Student: A tryptophan sits among tyrosines and arginines at one end of this site on a bacterial tetratricopeptide repeat protein.

The target is: MYLEEQNSDLNDEINDLICLSNDLTSIEDRLAVKLKAWNLIPEPKINWVEPTSSVANGISGVYEDKGDYKAALEWVLLALKAREIEPDASIFCDAGAIYFELGDMDNAYKYFQLAYNELRYQPFSYRDRKYWQFYKQRREELNPKKKAKK

The starting minibinder, 90 residues long, is: MSDRRREIRDRVREILRRLRRIYKEIARRTGDSEDNYEEYLEEHLFKVLIPYLFASVPDEDYPLFLRLFESYFYYYQSYRGYDFYRERLR

Here is the predicted structure of the unmutated complex.
Amino acid sequence: MYLEEQNSDLNDEINDLICLSNDLTSIEDRLAVKLKAWNLIPEPKINWVEPTSSVANGISGVYEDKGDYKAALEWVLLALKAREIEPDASIFCDAGAIYFELGDMDNAYKYFQLAYNELRYQPFSYRDRKYWQFYKQRREELNPKKKAKK
Amino acid sequence: MSDRRREIRDRVREILRRLRRIYKEIARRTGDSEDNYEEYLEEHLFKVLIPYLFASVPDEDYPLFLRLFESYFYYYQSYRGYDFYRERLR
């Protein structure tokens, strides 16, 4: 379900908070405003594809900026769950990057593959090149007949 | 929420739906090519589609349009690379 279809004014209020948060330079201020937006989402929050997935992914991004990849993982997994029946390539790529930083390279590859299957290079384009390089290298290792080698 | 804000919101959503379809086409055409992706994105999305869609926004609505576009960007793109579009949308 989409909150906008049932309560567009509340959905707009939540969106306005996210826009405000993204303009703030303090990590603590960004987190506080995003958590305020999260608390406005009606229960059960997981029923809303949007705004639940985007707000949870935004909170994950703040924890990623802090280097707290364990907290980032918890929030990105909530975003993935809210989008379970309507997946999003950007959130897959975000999850892949978080698993990579946690050292879980099997899950990193799994989620990068899901992102690539949806939008190819596009979800990788805003991130550090190391994630794209890792995905390509491992994909070629798993599919060696594509490679004319030495 | 006023009728005008609602009308601008609905238009922003339609624009974002169109942008998602174009992202899929760019992804299809460029595949693994980072250089071709950047060139295709610039030539088709930023130089053609976004200016065309935004050119029909009345000057008095433009600040609200930009704010709503930025706000809804998370919902339709789920794309934290939002900053790389901001220069183009000003």
């Amino acid at each position: 379900m989409y909150l906008e279809e049932q309560n567009s004014d509340l959905n707009d209020e939540i969106n306005d908070l996210i826009c405000l948060s993204n303009d703030l330079t303090s990590i603590e201020d960004r987190l506080a405003v995003k958590l305020k937006a999260w608390n406005l989402i009606p229960e059960p929050k997981i029923n809303w594809v949007e705004p639940t997935s985007s707000v949870a992914n935004g909170i994950s991004g703040v924890y990623e900026d802090k280097g707290d990849y364990k907290a980032a993982l918890e929030w990105v997994l909530l975003a993935l769950k809210a989008r379970e029946i309507e997946p999003d390539a950007s959130i897959f790529c975000d999850a892949g990057a978080i698993y990579f930083e946690l050292g879980d390279m099997d899950n990193a590859y799994k989620y990068f593959q899901l992102a690539y299957n949806e939008l190819r290079y596009q979800p990788f384009s805003y991130r550090d090149r190391k994630y794209w390089q890792f995905y390509k290298q491992r994909r070629e290792e798993l599919n060696p007949k594509k490679k004319a080698k030495k | 929420m006023s009728d005008r804000r609602r009308e601008i919101r609905d238009r922003v959503r339609e624009i974002l739906r169109r942008l998602r379809r174009i992202y899929k086409e760019i992804a299809r055409r460029t595949g693994d090519s980072e250089d071709n992706y950047e060139e295709y994105l610039e030539e088709h999305l930023f130089k053609v589609l976004i200016p065309y869609l935004f050119a029909s926004v009345p000057d008095e609505d433009y600040p609200l349009f930009l704010r709503l576009f930025e706000s809804y960007f998370y919902y339709y793109q789920s794309y934290r690379g939002y900053d790389f579009y901001r220069e183009r949308l000003r």

Tutor: The structures and effects we discuss are all computed, so real binding may differ.

Student: The first round mutates the binder with p.Arg67Lys and p.Glu70Pro. Arg67 forms a salt bridge with target Asp16, and Glu70 grazes target Cys19. Does affinity improve?

Tutor: No, predicted affinity drops sharply, and no reliable pose emerges. Proline probably disrupts the binder's third helix, though neither mutation is tested alone.

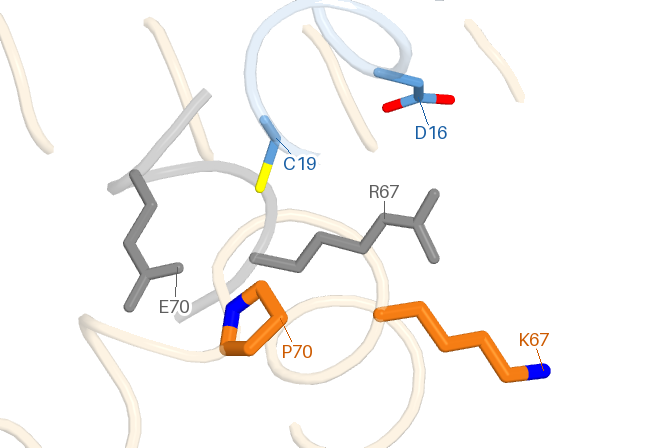
Binder p.Arg67Lys and p.Glu70Pro overlaid near target Asp16 and Cys19, with old side chains gray, new ones orange and target residues blue. Each close-up shows one of several predicted models, with close polar atoms joined by dashes; some don't hold up in repeat predictions, and the text doesn't count them.

Student: Would p.Arg5Tyr, p.Asp32Met and p.Arg80His help or hurt? The original residues pair with target Asp12, Arg139 and Glu64, respectively.

Tutor: They are predicted to hurt badly, leaving the binder's placement uncertain. Removing three charged partners at once may be too costly.

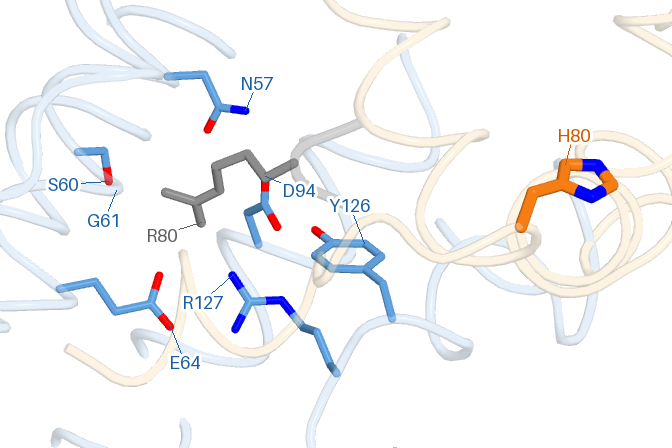
Binder p.Arg80His overlaid near target Glu64, Tyr126 and Arg127.

Student: Binder Asp32 touches target Tyr116, Trp132 and Arg139, while Glu34 touches target Tyr121, Arg129 and Trp132. Does p.Asp32Trp with p.Glu34Met retain less affinity?

Tutor: Yes, far less is expected, with no dependable pose. The arginines around target Trp132 seem to prefer acids to hydrophobic bulk.

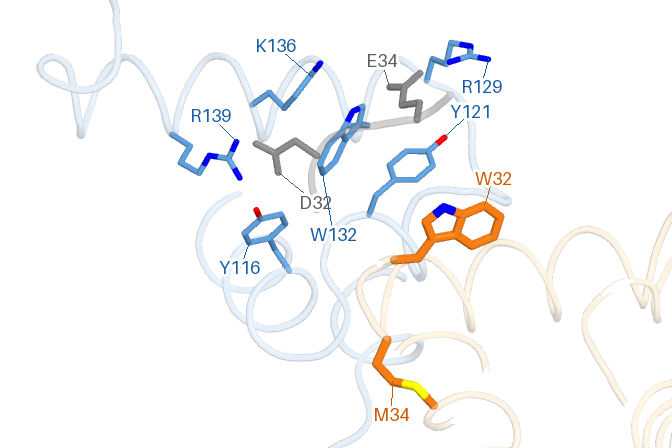
Binder p.Asp32Trp and p.Glu34Met overlaid near target Arg129, Trp132 and Arg139.

Student: Do p.Arg5Glu, p.Tyr23Leu and p.Arg67His improve affinity? The old residues contact target Asp12, Gln122 and Asp16, respectively.

Tutor: No, modelled affinity is about steady, so the starting design stays. Binder Glu5 and Leu23 make no lasting contact, and His67 just brushes target Asp16. Binder Tyr79 gains a hydrogen bond to target Arg30, which may partly compensate.

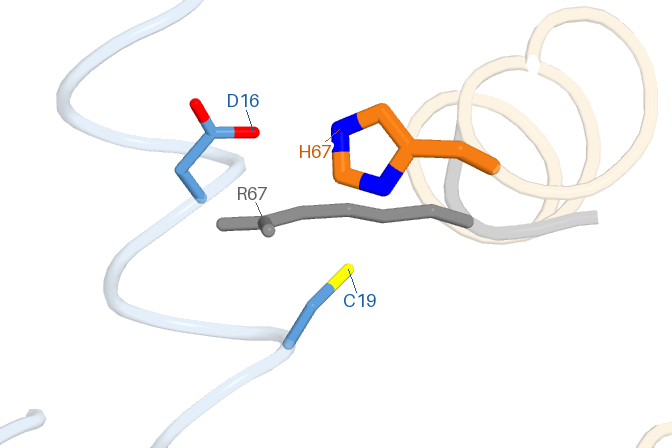
Binder p.Arg67His beside target Asp16 and Cys19.

Student: Would p.Tyr23Ser with p.Tyr79Trp help or hurt? Binder Tyr23 rests on target Gln122, while Tyr79 has no consistent partner.

Tutor: Hurt, severely, in the prediction, and the pose becomes unreliable. Leucine was tolerated at 23, so perhaps serine is too small there or tryptophan too bulky at 79.

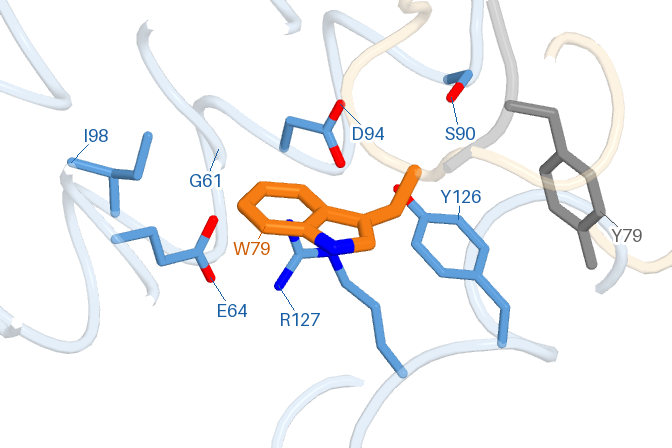
Binder p.Tyr79Trp overlaid near target Gly61, Glu64 and Tyr126.

Student: Binder Tyr37 lies against target Tyr121, Gln122 and Ser125, and Glu70 skims target Cys19. Does p.Tyr37Val with p.Glu70Lys retain less affinity?

Tutor: Yes, much less is predicted, without a convincing pose. Valine probably cannot cover the ring's surface, although the charge reversal could also matter.

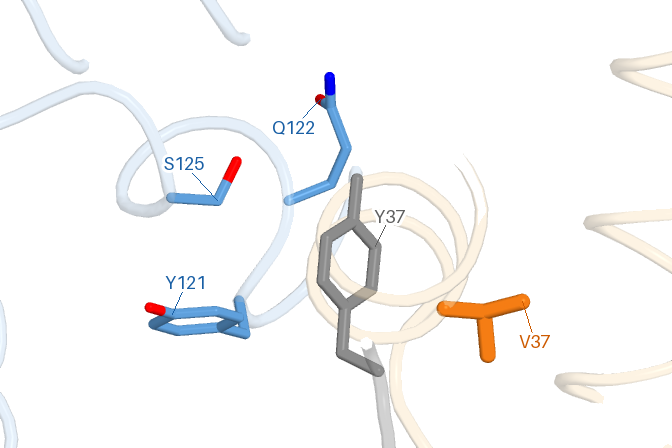
Binder p.Tyr37Val overlaid near target Tyr121, Gln122 and Ser125.

Student: Can you tell me whether p.Arg9Val with p.Arg13Glu improves affinity? These arginines form salt bridges with target Asp12 and Glu4, respectively.

Tutor: No, computed affinity falls steeply, and the binder finds no clear position. This acidic stretch of the target likely favors positive partners and repels glutamate.

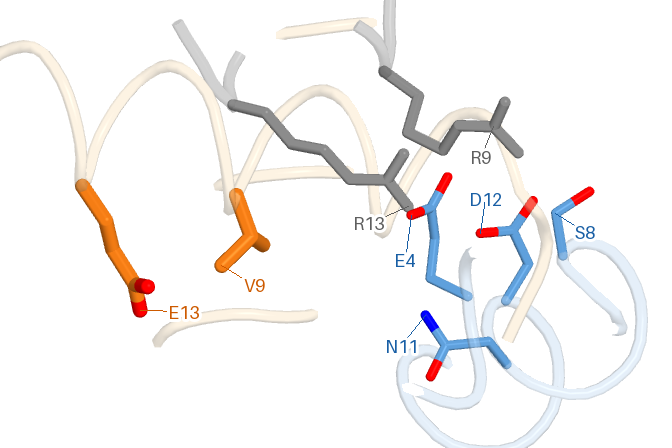
Binder p.Arg9Val and p.Arg13Glu overlaid near target Glu4 and Asp12.

Student: Would p.Arg28Phe with p.Glu39Asn help or hurt? Neither original residue keeps contact with the target.

Tutor: They are predicted to help greatly, making this the best design so far. Phe28 packs against target Glu118 and Arg120, while Asn39 has no steady partner. Binder Glu34 also gains a salt bridge to target Lys136. The ring plausibly covers the carbon portions of those long side chains, but its contribution is not isolated.

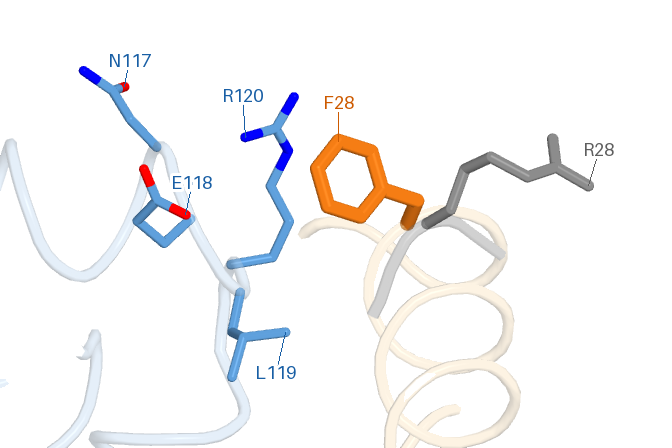
Binder p.Arg28Phe beside target Glu118, Leu119 and Arg120.

Student: On that new background, does p.Arg13Ser with p.Asp32Pro retain less affinity? Arg13 pairs with target Glu4, and Asp32 still meets target Tyr116, Trp132 and Arg139.

Tutor: Yes, far less in the model, with no trustworthy pose. Losing both charges is a likely cause, and proline may distort the binder's loop.

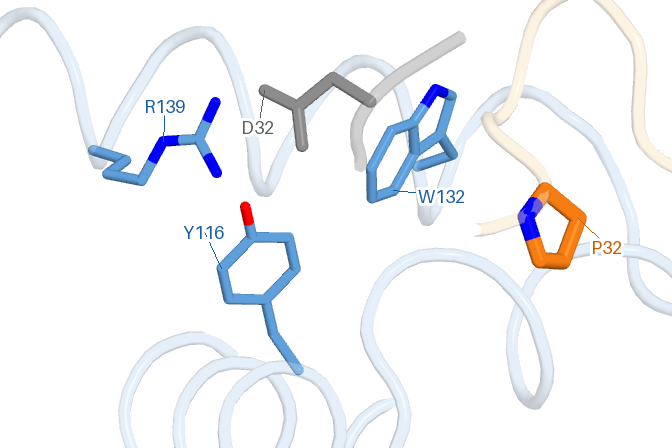
Binder p.Asp32Pro overlaid near target Tyr116, Trp132 and Arg139.

Student: Do p.Phe84Met and p.Tyr85Trp improve affinity? Both original rings, on the fourth helix, lean against target Tyr126.

Tutor: No, expected affinity drops. Met84 keeps that packing, but Trp85 hardly reaches it, and binder Ser78 loses its contacts. The original pair may simply fit better.

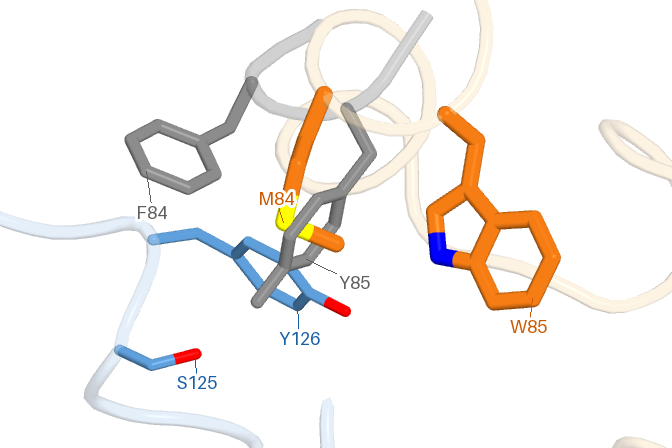
Binder p.Phe84Met and p.Tyr85Trp beside target Ser125 and Tyr126.

Student: Would p.Phe28Ile with p.Tyr74Asn help or hurt? Phe28 covers target Glu118 and Arg120. Tyr74 packs against target Ile18 and Ser54 and hydrogen-bonds to the target's backbone.

Tutor: Hurt, by a large predicted margin. The pose shifts, Ile28 keeps only target Arg120, and Asn74 merely grazes target Asn22 and Ser54. The smaller side chains probably leave too much space unfilled.

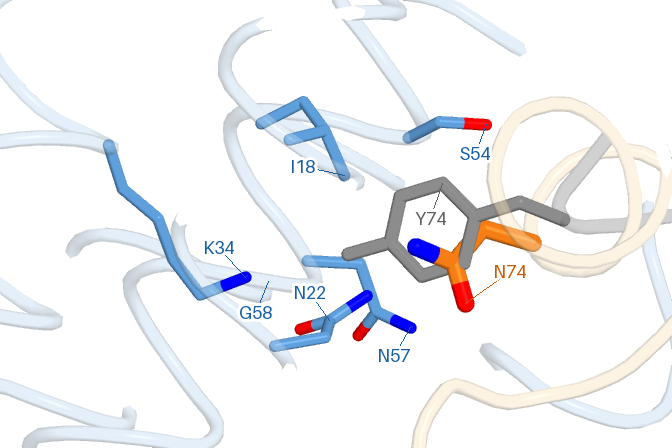
Binder p.Tyr74Asn beside target Ile18, Asn22 and Ser54.

Student: Binder Arg9 now pairs with target Glu4, and Tyr75 hydrogen-bonds to target Asn11 and Asn15 while touching Glu50. Does p.Arg9Gln with p.Tyr75Val retain less affinity?

Tutor: Yes, it is predicted to retain less. Gln9 hydrogen-bonds to target Asp12, but Val75 makes no stable contact, presumably because it lacks tyrosine's reach and hydroxyl.

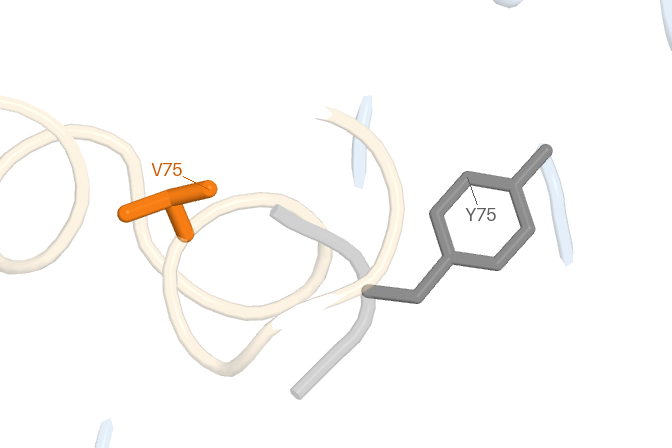
Binder p.Tyr75Val, with the old binder laid onto the new pose.

Student: Do p.Arg67His, p.Ser78Gly and p.Arg86Lys improve affinity? Arg67 pairs with target Asp16, Ser78 meets target Ser90 and Asp94, and Arg86 meets target Asn22 and Asp23.

Tutor: Yes, computed affinity improves, and all three join the best design so far. His67 hydrogen-bonds to target Asp16 and packs against it and Cys19. Gly78 makes only glancing contact, and Lys86 keeps a hydrogen bond to target Asn22's backbone. Histidine's fit or glycine's flexibility in the loop may contribute, but histidine also appeared in a neutral round, so the credit stays shared.

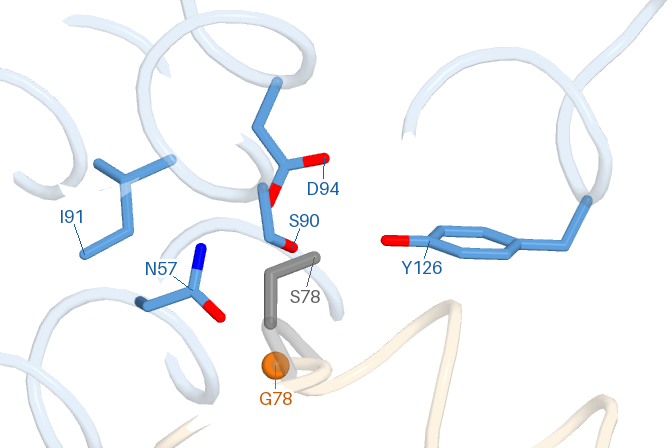
Binder p.Ser78Gly beside target Asn57, Ser90 and Asp94.

Student: Would p.Asp35Glu with p.Leu68Tyr help or hurt? Neither position has a regular target partner.

Tutor: Hurt, according to the prediction. Tyr68 packs against and hydrogen-bonds to target Asp12, while binder Arg5 loses its packing there, so they may compete. Glu35 stays unengaged.

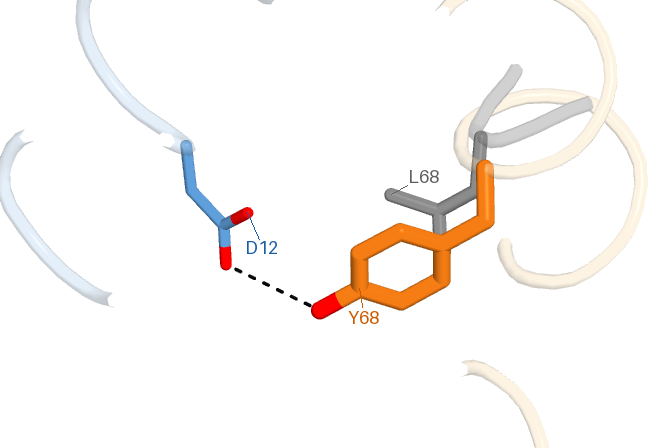
Binder p.Leu68Tyr beside target Asp12.

Student: Does p.Glu42Gln with p.Tyr74His retain less affinity? Glu42 has no lasting contact, and Tyr74 sits against target Ile18 and Ser54.

Tutor: Yes, less is expected. Gln42 remains unpartnered, while His74 keeps target Ile18 and hydrogen-bonds to Asn22 but leaves Ser54. The larger ring may span this patch better.

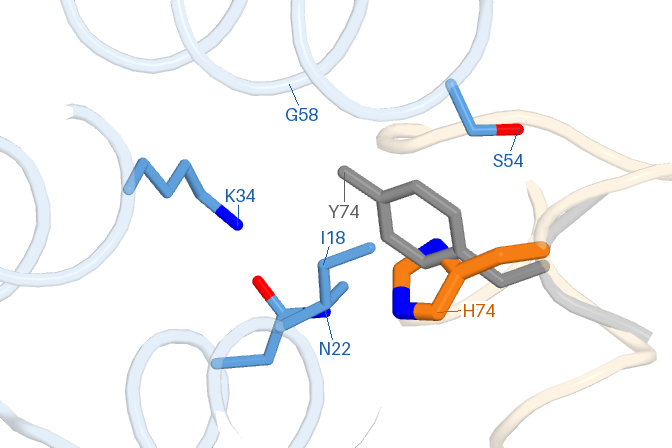
Binder p.Tyr74His beside target Ile18, Asn22 and Ser54.

Student: Do p.Phe28Tyr, p.His67Arg and p.Tyr75Asn improve affinity? Phe28 covers target Glu118 through Arg120, His67 meets target Asp16 and Cys19, and Tyr75 touches target Asn11, Asn15, Glu50 and Ser54.

Tutor: No, modelled affinity drops. Tyr28 adds hydrogen bonds to the target's backbone but loses Leu119, and Arg67 restores the salt bridge to target Asp16. Asn75 reaches only target Glu50 and Ser54. The new polar contacts apparently cannot repay what is lost.

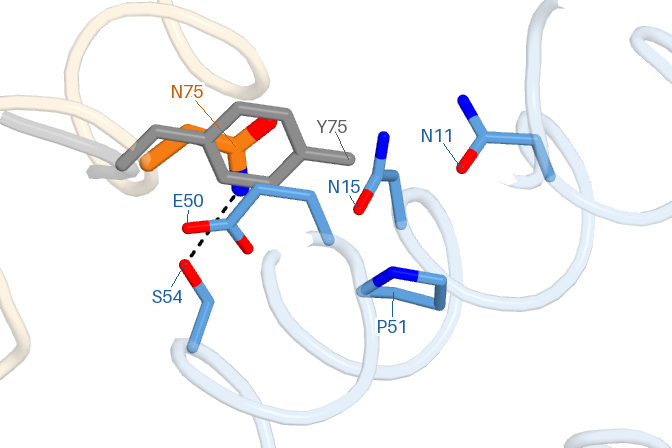
Binder p.Tyr75Asn beside target Asn11, Asn15, Glu50 and Ser54.

Student: Would p.Thr30Val, p.Glu42Gln and p.Phe84Tyr help or hurt? Only Phe84 has a steady partner, target Tyr126.

Tutor: They are predicted to hurt greatly. Tyr84 keeps that contact and the other two gain none. Elsewhere, binder Arg5 loses its salt bridge to target Asp16, and binder His67 loses its packing. The local contacts don't explain so large a drop.

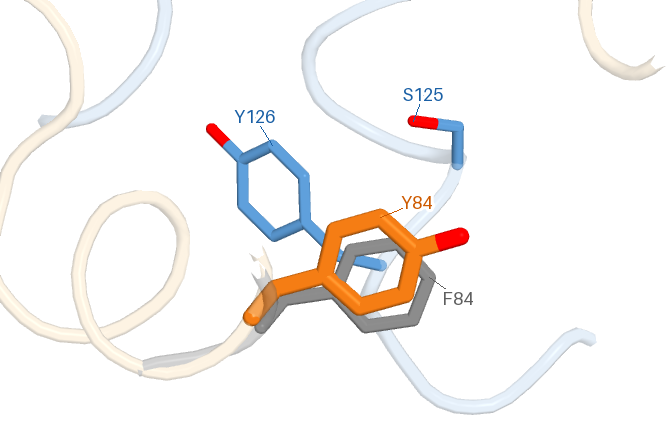
Binder p.Phe84Tyr beside target Ser125 and Tyr126.

Student: Which design comes out best overall?

Tutor: The one carrying p.Arg28Phe, p.Glu39Asn, p.Arg67His, p.Ser78Gly and p.Arg86Lys. It is predicted to bind far better than the start, with a confidently modelled interface.

Its sequence is: MSDRRREIRDRVREILRRLRRIYKEIAFRTGDSEDNYENYLEEHLFKVLIPYLFASVPDEDYPLFLHLFESYFYYYQGYRGYDFYKERLR

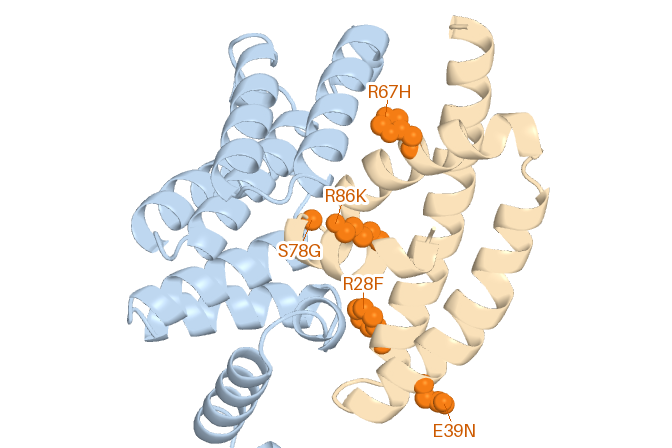
The final complex, with the target pale blue, the binder pale orange and side chains that differ from the start as orange spheres.

Student: What does this target want from a binder?

Tutor: The predictions favor matched charges at both ends: binder Arg9 and Arg13 facing target Glu4, and binder Asp32 and Glu34 among the basic residues around target Trp132.

They also favor aromatic rings on the binder: Phe28 over target Glu118 through Arg120, Tyr37 against target Tyr121, Tyr74 spanning target Ile18 and Ser54, and Tyr75 reaching target Asn11 and Asn15. Binder Tyr79 near target Arg30 and Phe84 on target Tyr126 look worth keeping, as does the combination of binder His67, Gly78 and Lys86.

They disfavor stripping those charges, shrinking those rings, putting proline in the third helix and crowding target Asp12. Because the mutations come in groups, each single-position preference remains an inference.